# Fitting a helical minibinder to an ArnR1-like protein

The target is an ArnR1-like winged helix-turn-helix domain-containing protein from the archaeon Sulfolobus acidocaldarius. Its binding site is an extended, mostly helical surface where hydrophobic side chains lie among lysines and arginines.

The target sequence, which may be one domain of the protein: MRRKKRSSIQIVISILEGCRSGVKKTKLLYVTNLSSRPFYKYMKVLEESGLIYFEPSTREYILAPKGRNVLEKSKRYLELLEQLDKIRPDITDLIDRVKEDKRKGK

The starting binder, with 84 residues and three helices: GEDDEEDGASDAAAEILLEIFDAAIDQIERRLEELREYRDRVRRGEDPSGEAIAFLEFLQEQIYEFIEENALDMAIDILEMMAQ

All structures and outcomes here come from a prediction model and its interface score, without experimental confirmation. Each variant is made from, and compared with, the best design so far, called the parent sequence.

## Helix 1 and the contacts of helix 3

What does Arg39His do to a helix 1 position that forms a salt bridge with target Asp90 and rests on Ile91 and Leu94?

Result: The ranking is essentially unchanged, and the parent sequence stays. Histidine keeps both hydrophobic contacts, while target Asp90 loses its bridges to this position and to binder Arg43. Those charge pairs appear dispensable.

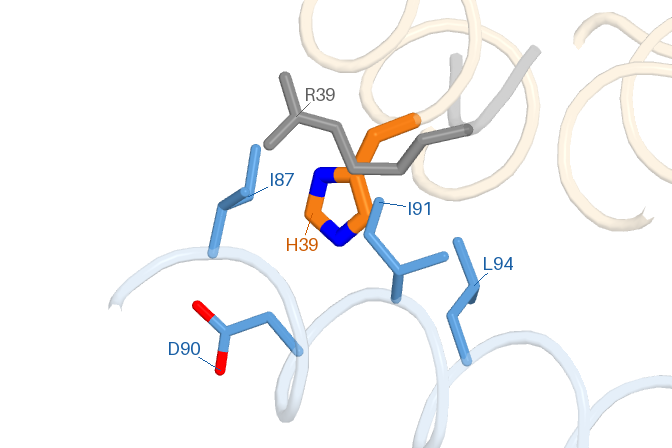
Arg39His near target Ile87, Asp90, Ile91 and Leu94, with the old side chain gray, the new one orange and target residues blue. Each close-up shows one of several predicted models, with close polar atoms joined by dashes; a bond that most other predictions lack is treated as absent in the text.

Binder Glu29 pairs with target Arg76 and touches Leu80, while Asp73 on binder helix 3 hydrogen-bonds to target Ser8. How does Glu29Arg + Asp73Phe fare?

Result: The predicted loss is large, and the binder cannot be placed reliably. Arginine may repel target Arg76, and phenylalanine may be too bulky for a polar spot, but the effects cannot be separated.

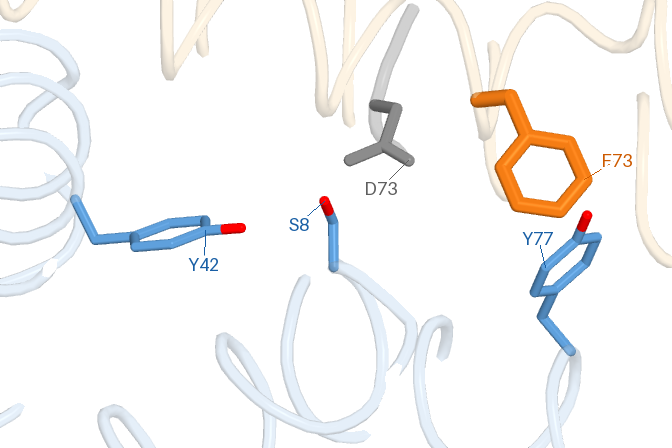
Asp73Phe near target Ser8, Tyr42 and Tyr77, with the variant laid onto the earlier design's pose.

What happens with Ile25Phe + Leu32Gln? On helix 1, Ile25 sits among target Lys73, Arg76, Tyr77 and Leu80, and binder Leu32 meets target Gln83 and Leu84.

Result: This variant ranks far lower, with no trustworthy model of the complex. The ring could crowd a snug site, the polar glutamine could spoil hydrophobic packing, or both.

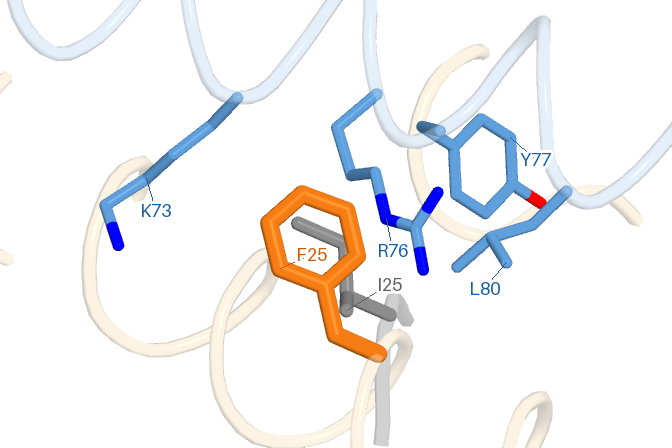
Ile25Phe among target Lys73, Arg76, Tyr77 and Leu80.

On helix 3, Glu80 forms a salt bridge with target Lys41 and touches Val45. What is the effect of Glu80Thr?

Result: The mutation is predicted to be tolerated, but is not kept. Threonine touches both residues without pairing charges, which suggests that this bridge contributes little.

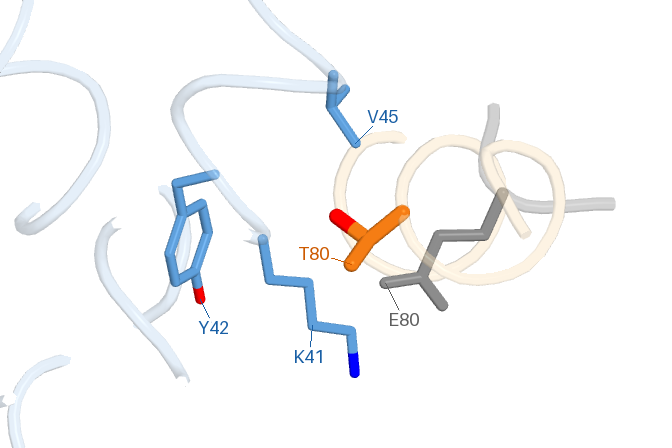
Glu80Thr near target Lys41, Tyr42 and Val45, with the old binder laid onto the new pose.

Where does Arg36Tyr + Arg43Ala rank? Binder Arg36 hydrogen-bonds to target Gln83, and binder Arg43 pairs with target Asp90 while leaning on Leu94.

Result: It is about level with the parent sequence, which stays. The tyrosine lies against target Ile87, and the alanine still reaches Leu94. Both bridges to target Asp90 disappear again, at no apparent net cost.

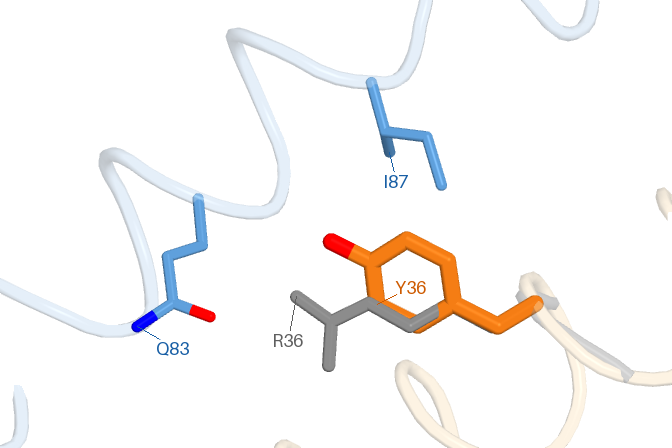
Arg36Tyr beside target Gln83 and Ile87.

Binder Leu18 lies against target Asn69, Val70 and Lys73. What follows from the polar substitution Leu18Gln?

Result: There is no appreciable change, so leucine remains. Glutamine retains only the contact with target Lys73, while binder Ala13 picks up target Ser49. The leucine's broader packing seems not to be essential.

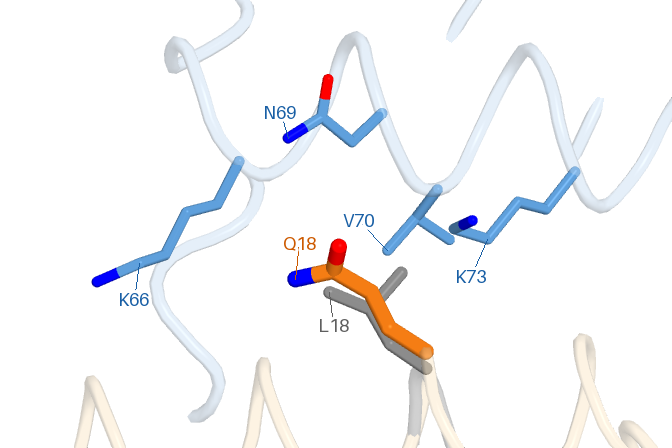
Leu18Gln with target Lys66, Asn69, Val70 and Lys73.

How does the interface respond when Glu29Asp shortens the side chain that pairs with target Arg76 and touches Leu80?

Result: The two rank alike, and glutamate stays. Aspartate preserves both interactions, so charge may matter more than length here. That would also fit the loss in the variant containing Glu29Arg.

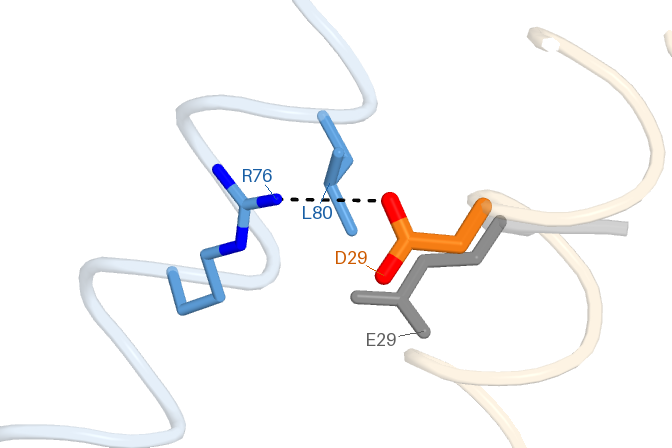
Glu29Asp beside target Arg76 and Leu80.

## The junction of helices 2 and 3

Binder Ile67 touches target Asp85, and binder Leu72 rests on target Ile9 and Val12. What comes of Ile67Leu + Leu72Val?

Result: The pair brings a predicted gain and is carried into the new parent sequence. Binder Leu67 only grazes target Leu81 and Leu84, and the valine meets target Tyr77. Binder Ile76 gains target Ser8 and Ile9, although hydrogen bonds to target Tyr77 and Ser8 are lost. Helix 3 may be settling into a better fit, but neither mutation can be credited alone.

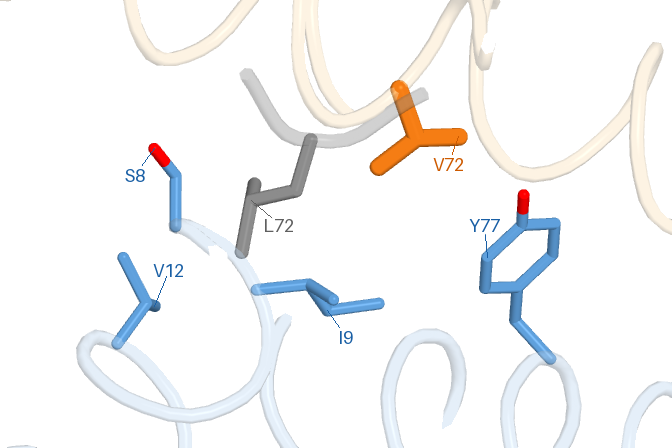
Leu72Val among target Ser8, Ile9, Val12 and Tyr77.

## The edges of the site and the loop after helix 1

Early in helix 1, Asp11 forms a salt bridge with target Lys66. What does removing its charge with Asp11Ser do?

Result: The ranking holds steady, and the mutation is not adopted. Serine hardly reaches the lysine, while binder Glu80 regains a bridge to target Lys41. Binder Glu15 also pairs with target Lys66, perhaps making the aspartate redundant.

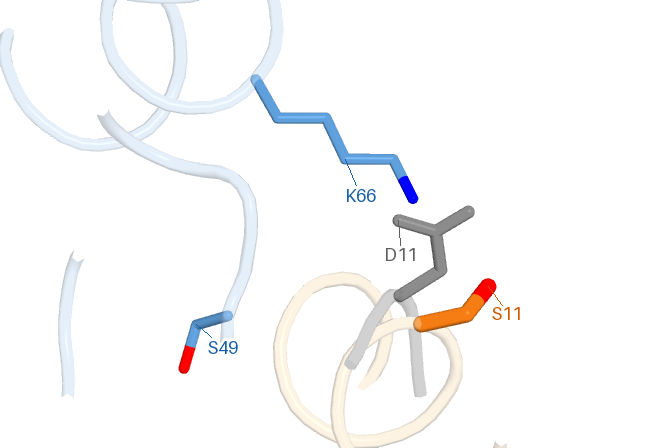
Asp11Ser near target Ser49 and Lys66.

What about Asp11Tyr + Ala83Asp? This replaces the same partner of target Lys66, along with a helix 3 alanine that touches target Val45 and hydrogen-bonds through its backbone to Lys44.

Result: Neither gain nor loss is predicted, and the parent sequence stands. Tyrosine lies along target Lys66, and the new aspartate bridges to Lys44 while touching Val45. It also approaches target Glu48, where repulsion may offset the attraction.

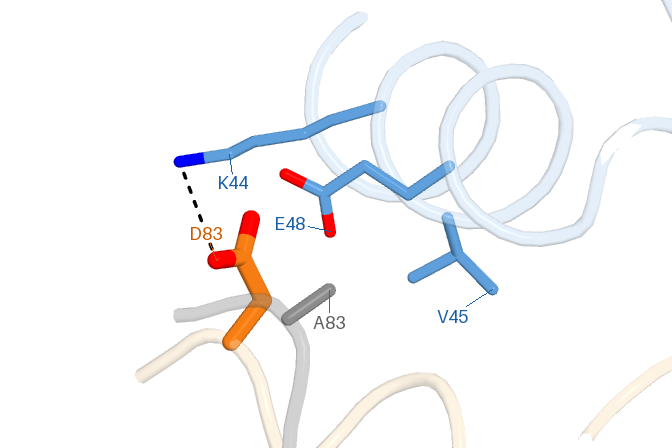
Ala83Asp beside target Lys44, Val45 and Glu48.

Binder Asp47 sits in a loop and has no consistent contact with the target. How does Asp47Asn compare?

Result: It is inferior by the score. Asparagine makes no lasting contact either, and the scattered shifts elsewhere do not explain the loss. An effect on loop shape or overall charge is possible.

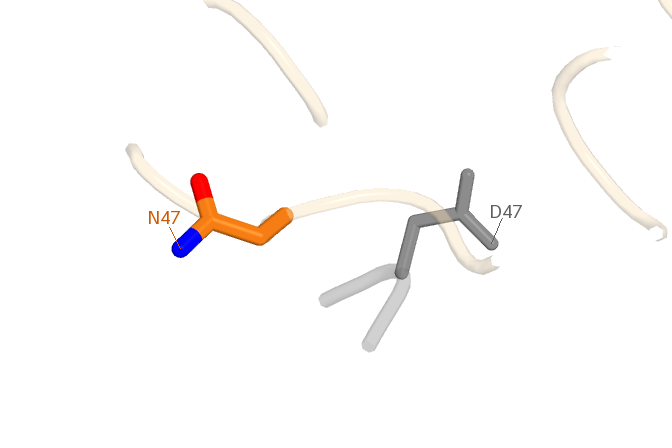
Asp47Asn, with no target residue close enough to be drawn.

What does Ser10Leu + Asp47Glu + Asp73Asn do? Besides the loop aspartate, it replaces a serine that hydrogen-bonds to the backbone of target Glu48 and touches Ser49, and an aspartate now bonded to the backbone of target Ile9.

Result: The combination ranks lower. Leucine rests on target Glu48, glutamate finds no steady partner, and asparagine only brushes target Ser7 and Ile9. Both hydrogen bonds are gone, though the altered loop could also be responsible.

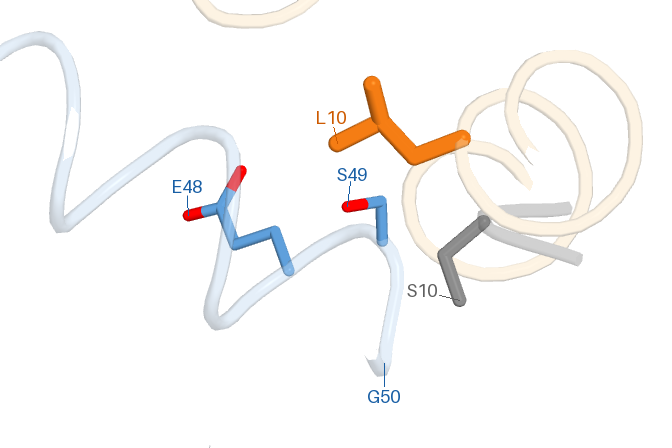
Ser10Leu near target Glu48, Ser49 and Gly50.

## The binding faces of helices 1 and 3

Binder Ile25 is surrounded by target Lys73, Arg76, Tyr77 and Leu80, and binder Asp73 bonds to the backbone of target Ile9. What is predicted for Ile25Leu + Asp73Ala?

Result: The pair is predicted to be severely damaging, leaving the binding arrangement uncertain. Alanine's side chain cannot hydrogen-bond, and leucine branches differently from isoleucine, so either polarity or shape could be the cause.

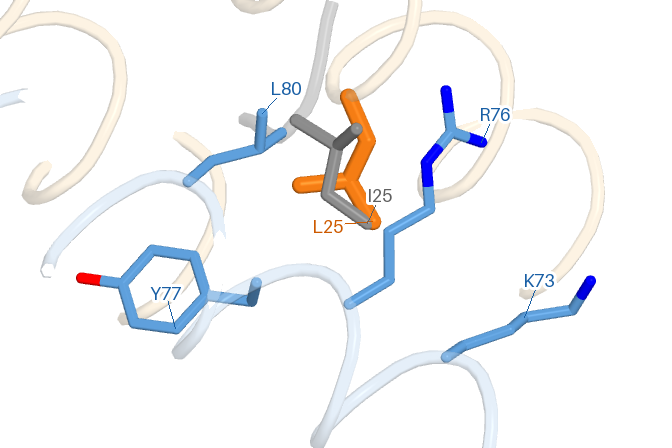
Ile25Leu among target Lys73, Arg76, Tyr77 and Leu80.

How does Glu15Ile + Arg36Tyr fare, given that the glutamate pairs with target Lys66 and the arginine hydrogen-bonds to target Gln83?

Result: It roughly matches the parent sequence and is not carried forward. Isoleucine lies against target Lys66, and tyrosine again meets target Ile87. Nonpolar packing may compensate for the lost polar interactions.

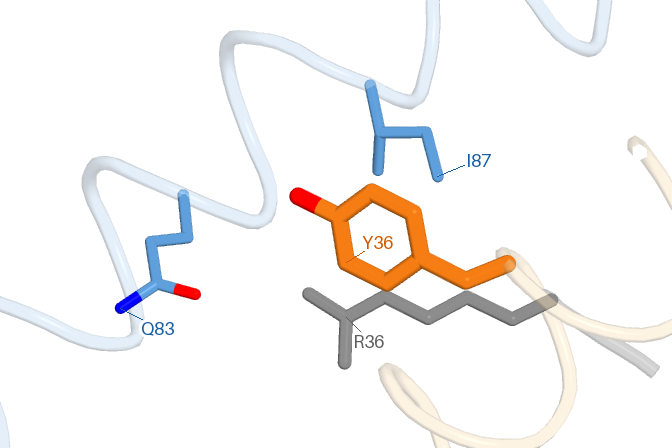
Arg36Tyr with target Gln83 and Ile87.

Binder Ser10 contacts target Glu48 and Ser49. On helix 3, Glu80 now touches target Tyr42 and Val45, and binder Ala83 meets target Lys44 and Val45. What happens with Ser10Leu + Glu80Leu + Ala83Val?

Result: This variant is superior by the score and becomes the parent sequence. Binder Leu10 lies against target Glu48 and Ser49, binder Leu80 covers target Lys41, Tyr42 and Val45, and the valine rests on target Lys44 and Val45. Binder Gln60 also gains hydrogen bonds to target Arg88, while the bridges to target Asp90 vanish. Hydrophobic side chains plausibly suit a patch made of valine, tyrosine and the hydrocarbon stems of lysines, though no single mutation is isolated.

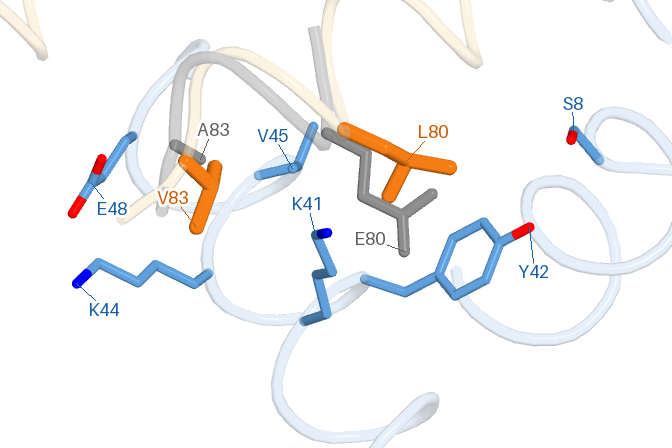
Glu80Leu + Ala83Val near target Ser8, Lys41, Tyr42, Lys44, Val45 and Glu48.

The ring of binder Phe21 touches target Ile9, Lys73, Ser74 and Tyr77. What is the effect of Phe21Leu?

Result: The mutation is predicted to be advantageous and joins the parent sequence. Leucine keeps target Lys73 and Tyr77, while binder Val72 gains target Ile9 and binder Asp73 gains target Ser8. The smaller side chain may leave room for helix 3 to settle closer.

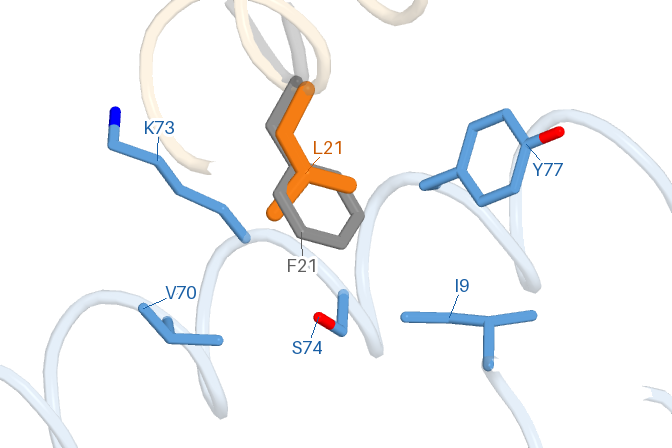
Phe21Leu among target Ile9, Val70, Lys73, Ser74 and Tyr77.

## The approach to helix 2 and the packing around helix 3

Binder Gly50, in the loop before helix 2, only skims target Lys102. What does Gly50Asp bring?

Result: A loss is predicted, so glycine stays. Aspartate forms a salt bridge with the lysine, and the bridges to target Asp90 return. However, binder Ile53 loses target Ile95, and binder Gln60 loses a hydrogen bond to target Arg88. Glycine's flexibility may help seat helix 2.

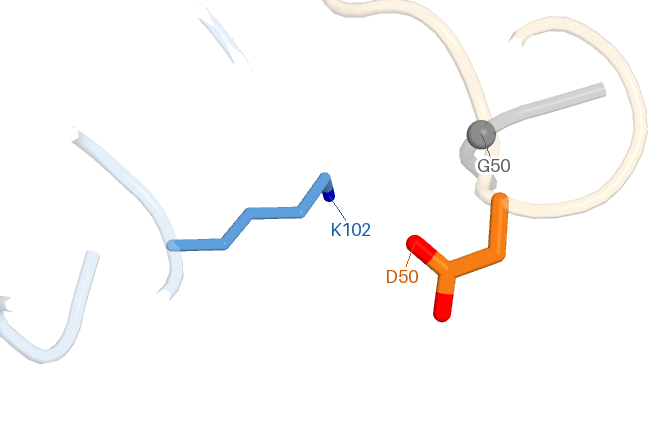
Gly50Asp beside target Lys102.

Where does Ala13Leu + Val72Asn + Leu80Met rank? The alanine just reaches target Ser49, the valine touches target Ile9 and Tyr77, and the leucine covers target Lys41, Tyr42 and Val45.

Result: It ranks lower than the parent sequence. Binder Leu13 has no consistent partner, while asparagine and methionine keep their predecessors' neighbors. The contacts explain little, although placing a polar amide against target Ile9 and Tyr77 could be costly.

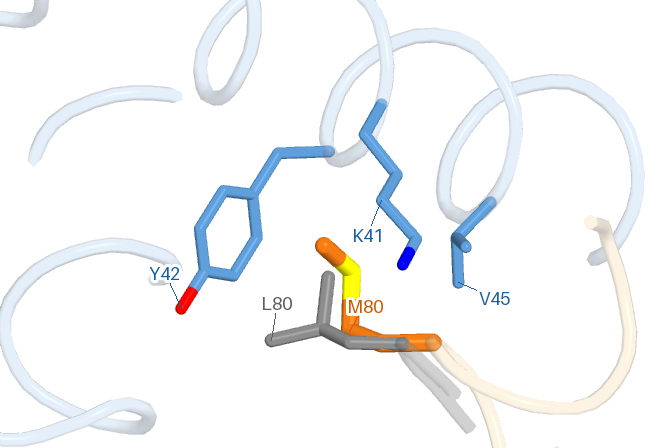
Leu80Met near target Lys41, Tyr42 and Val45.

## What this target wants from a binder

The best design carries Ser10Leu + Phe21Leu + Ile67Leu + Leu72Val + Glu80Leu + Ala83Val. It ranks far higher than the start, and its interface is predicted with confidence.

Its sequence is: GEDDEEDGALDAAAEILLEILDAAIDQIERRLEELREYRDRVRRGEDPSGEAIAFLEFLQEQIYEFLEENAVDMAIDILLMMVQ

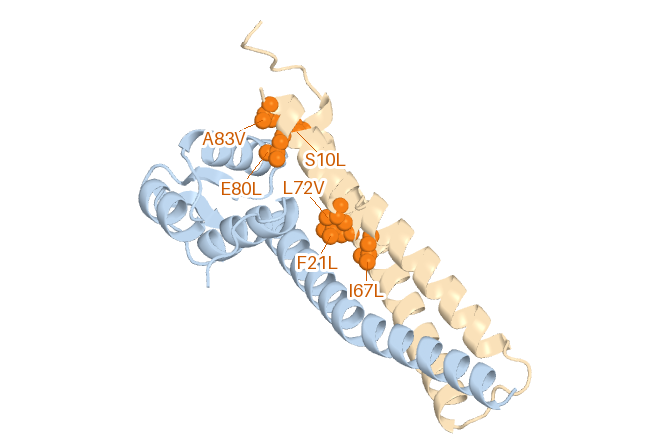
The whole final complex, with the target pale blue, the binder pale orange and side chains that differ from the start as orange spheres.

The predictions favor a long aliphatic face on helix 1, where binder Leu21, Ile25, Ile28, Leu32 and Leu35 follow the target from Lys73 to Ile91. Alongside it, acidic side chains at binder positions 22 and 29 pair with target Lys73 and Arg76. On helix 2, binder Ile53, Leu56 and Ile63 extend the packing, and binder Gln60 hydrogen-bonds to target Arg88 and Thr92.

On helix 3, the favored pattern places binder Val72 and Ile76 around target Ile9, and binder Leu79, Leu80 and Val83 around target Val45. Fit appears to matter more than bulk, since leucine outranks phenylalanine at binder position 21.

The predictions also favor keeping binder Asp47 and Gly50, where single mutations rank lower despite little direct contact in the parent sequence. Binder Ile25 and Asp73 deserve caution, because every variant altering either loses, though always with other mutations present. With the same caveat, the rankings argue against a positive charge at binder position 29 and polar side chains at 32 or 72. They offer little reward for peripheral salt bridges, especially when these come at the expense of hydrophobic packing.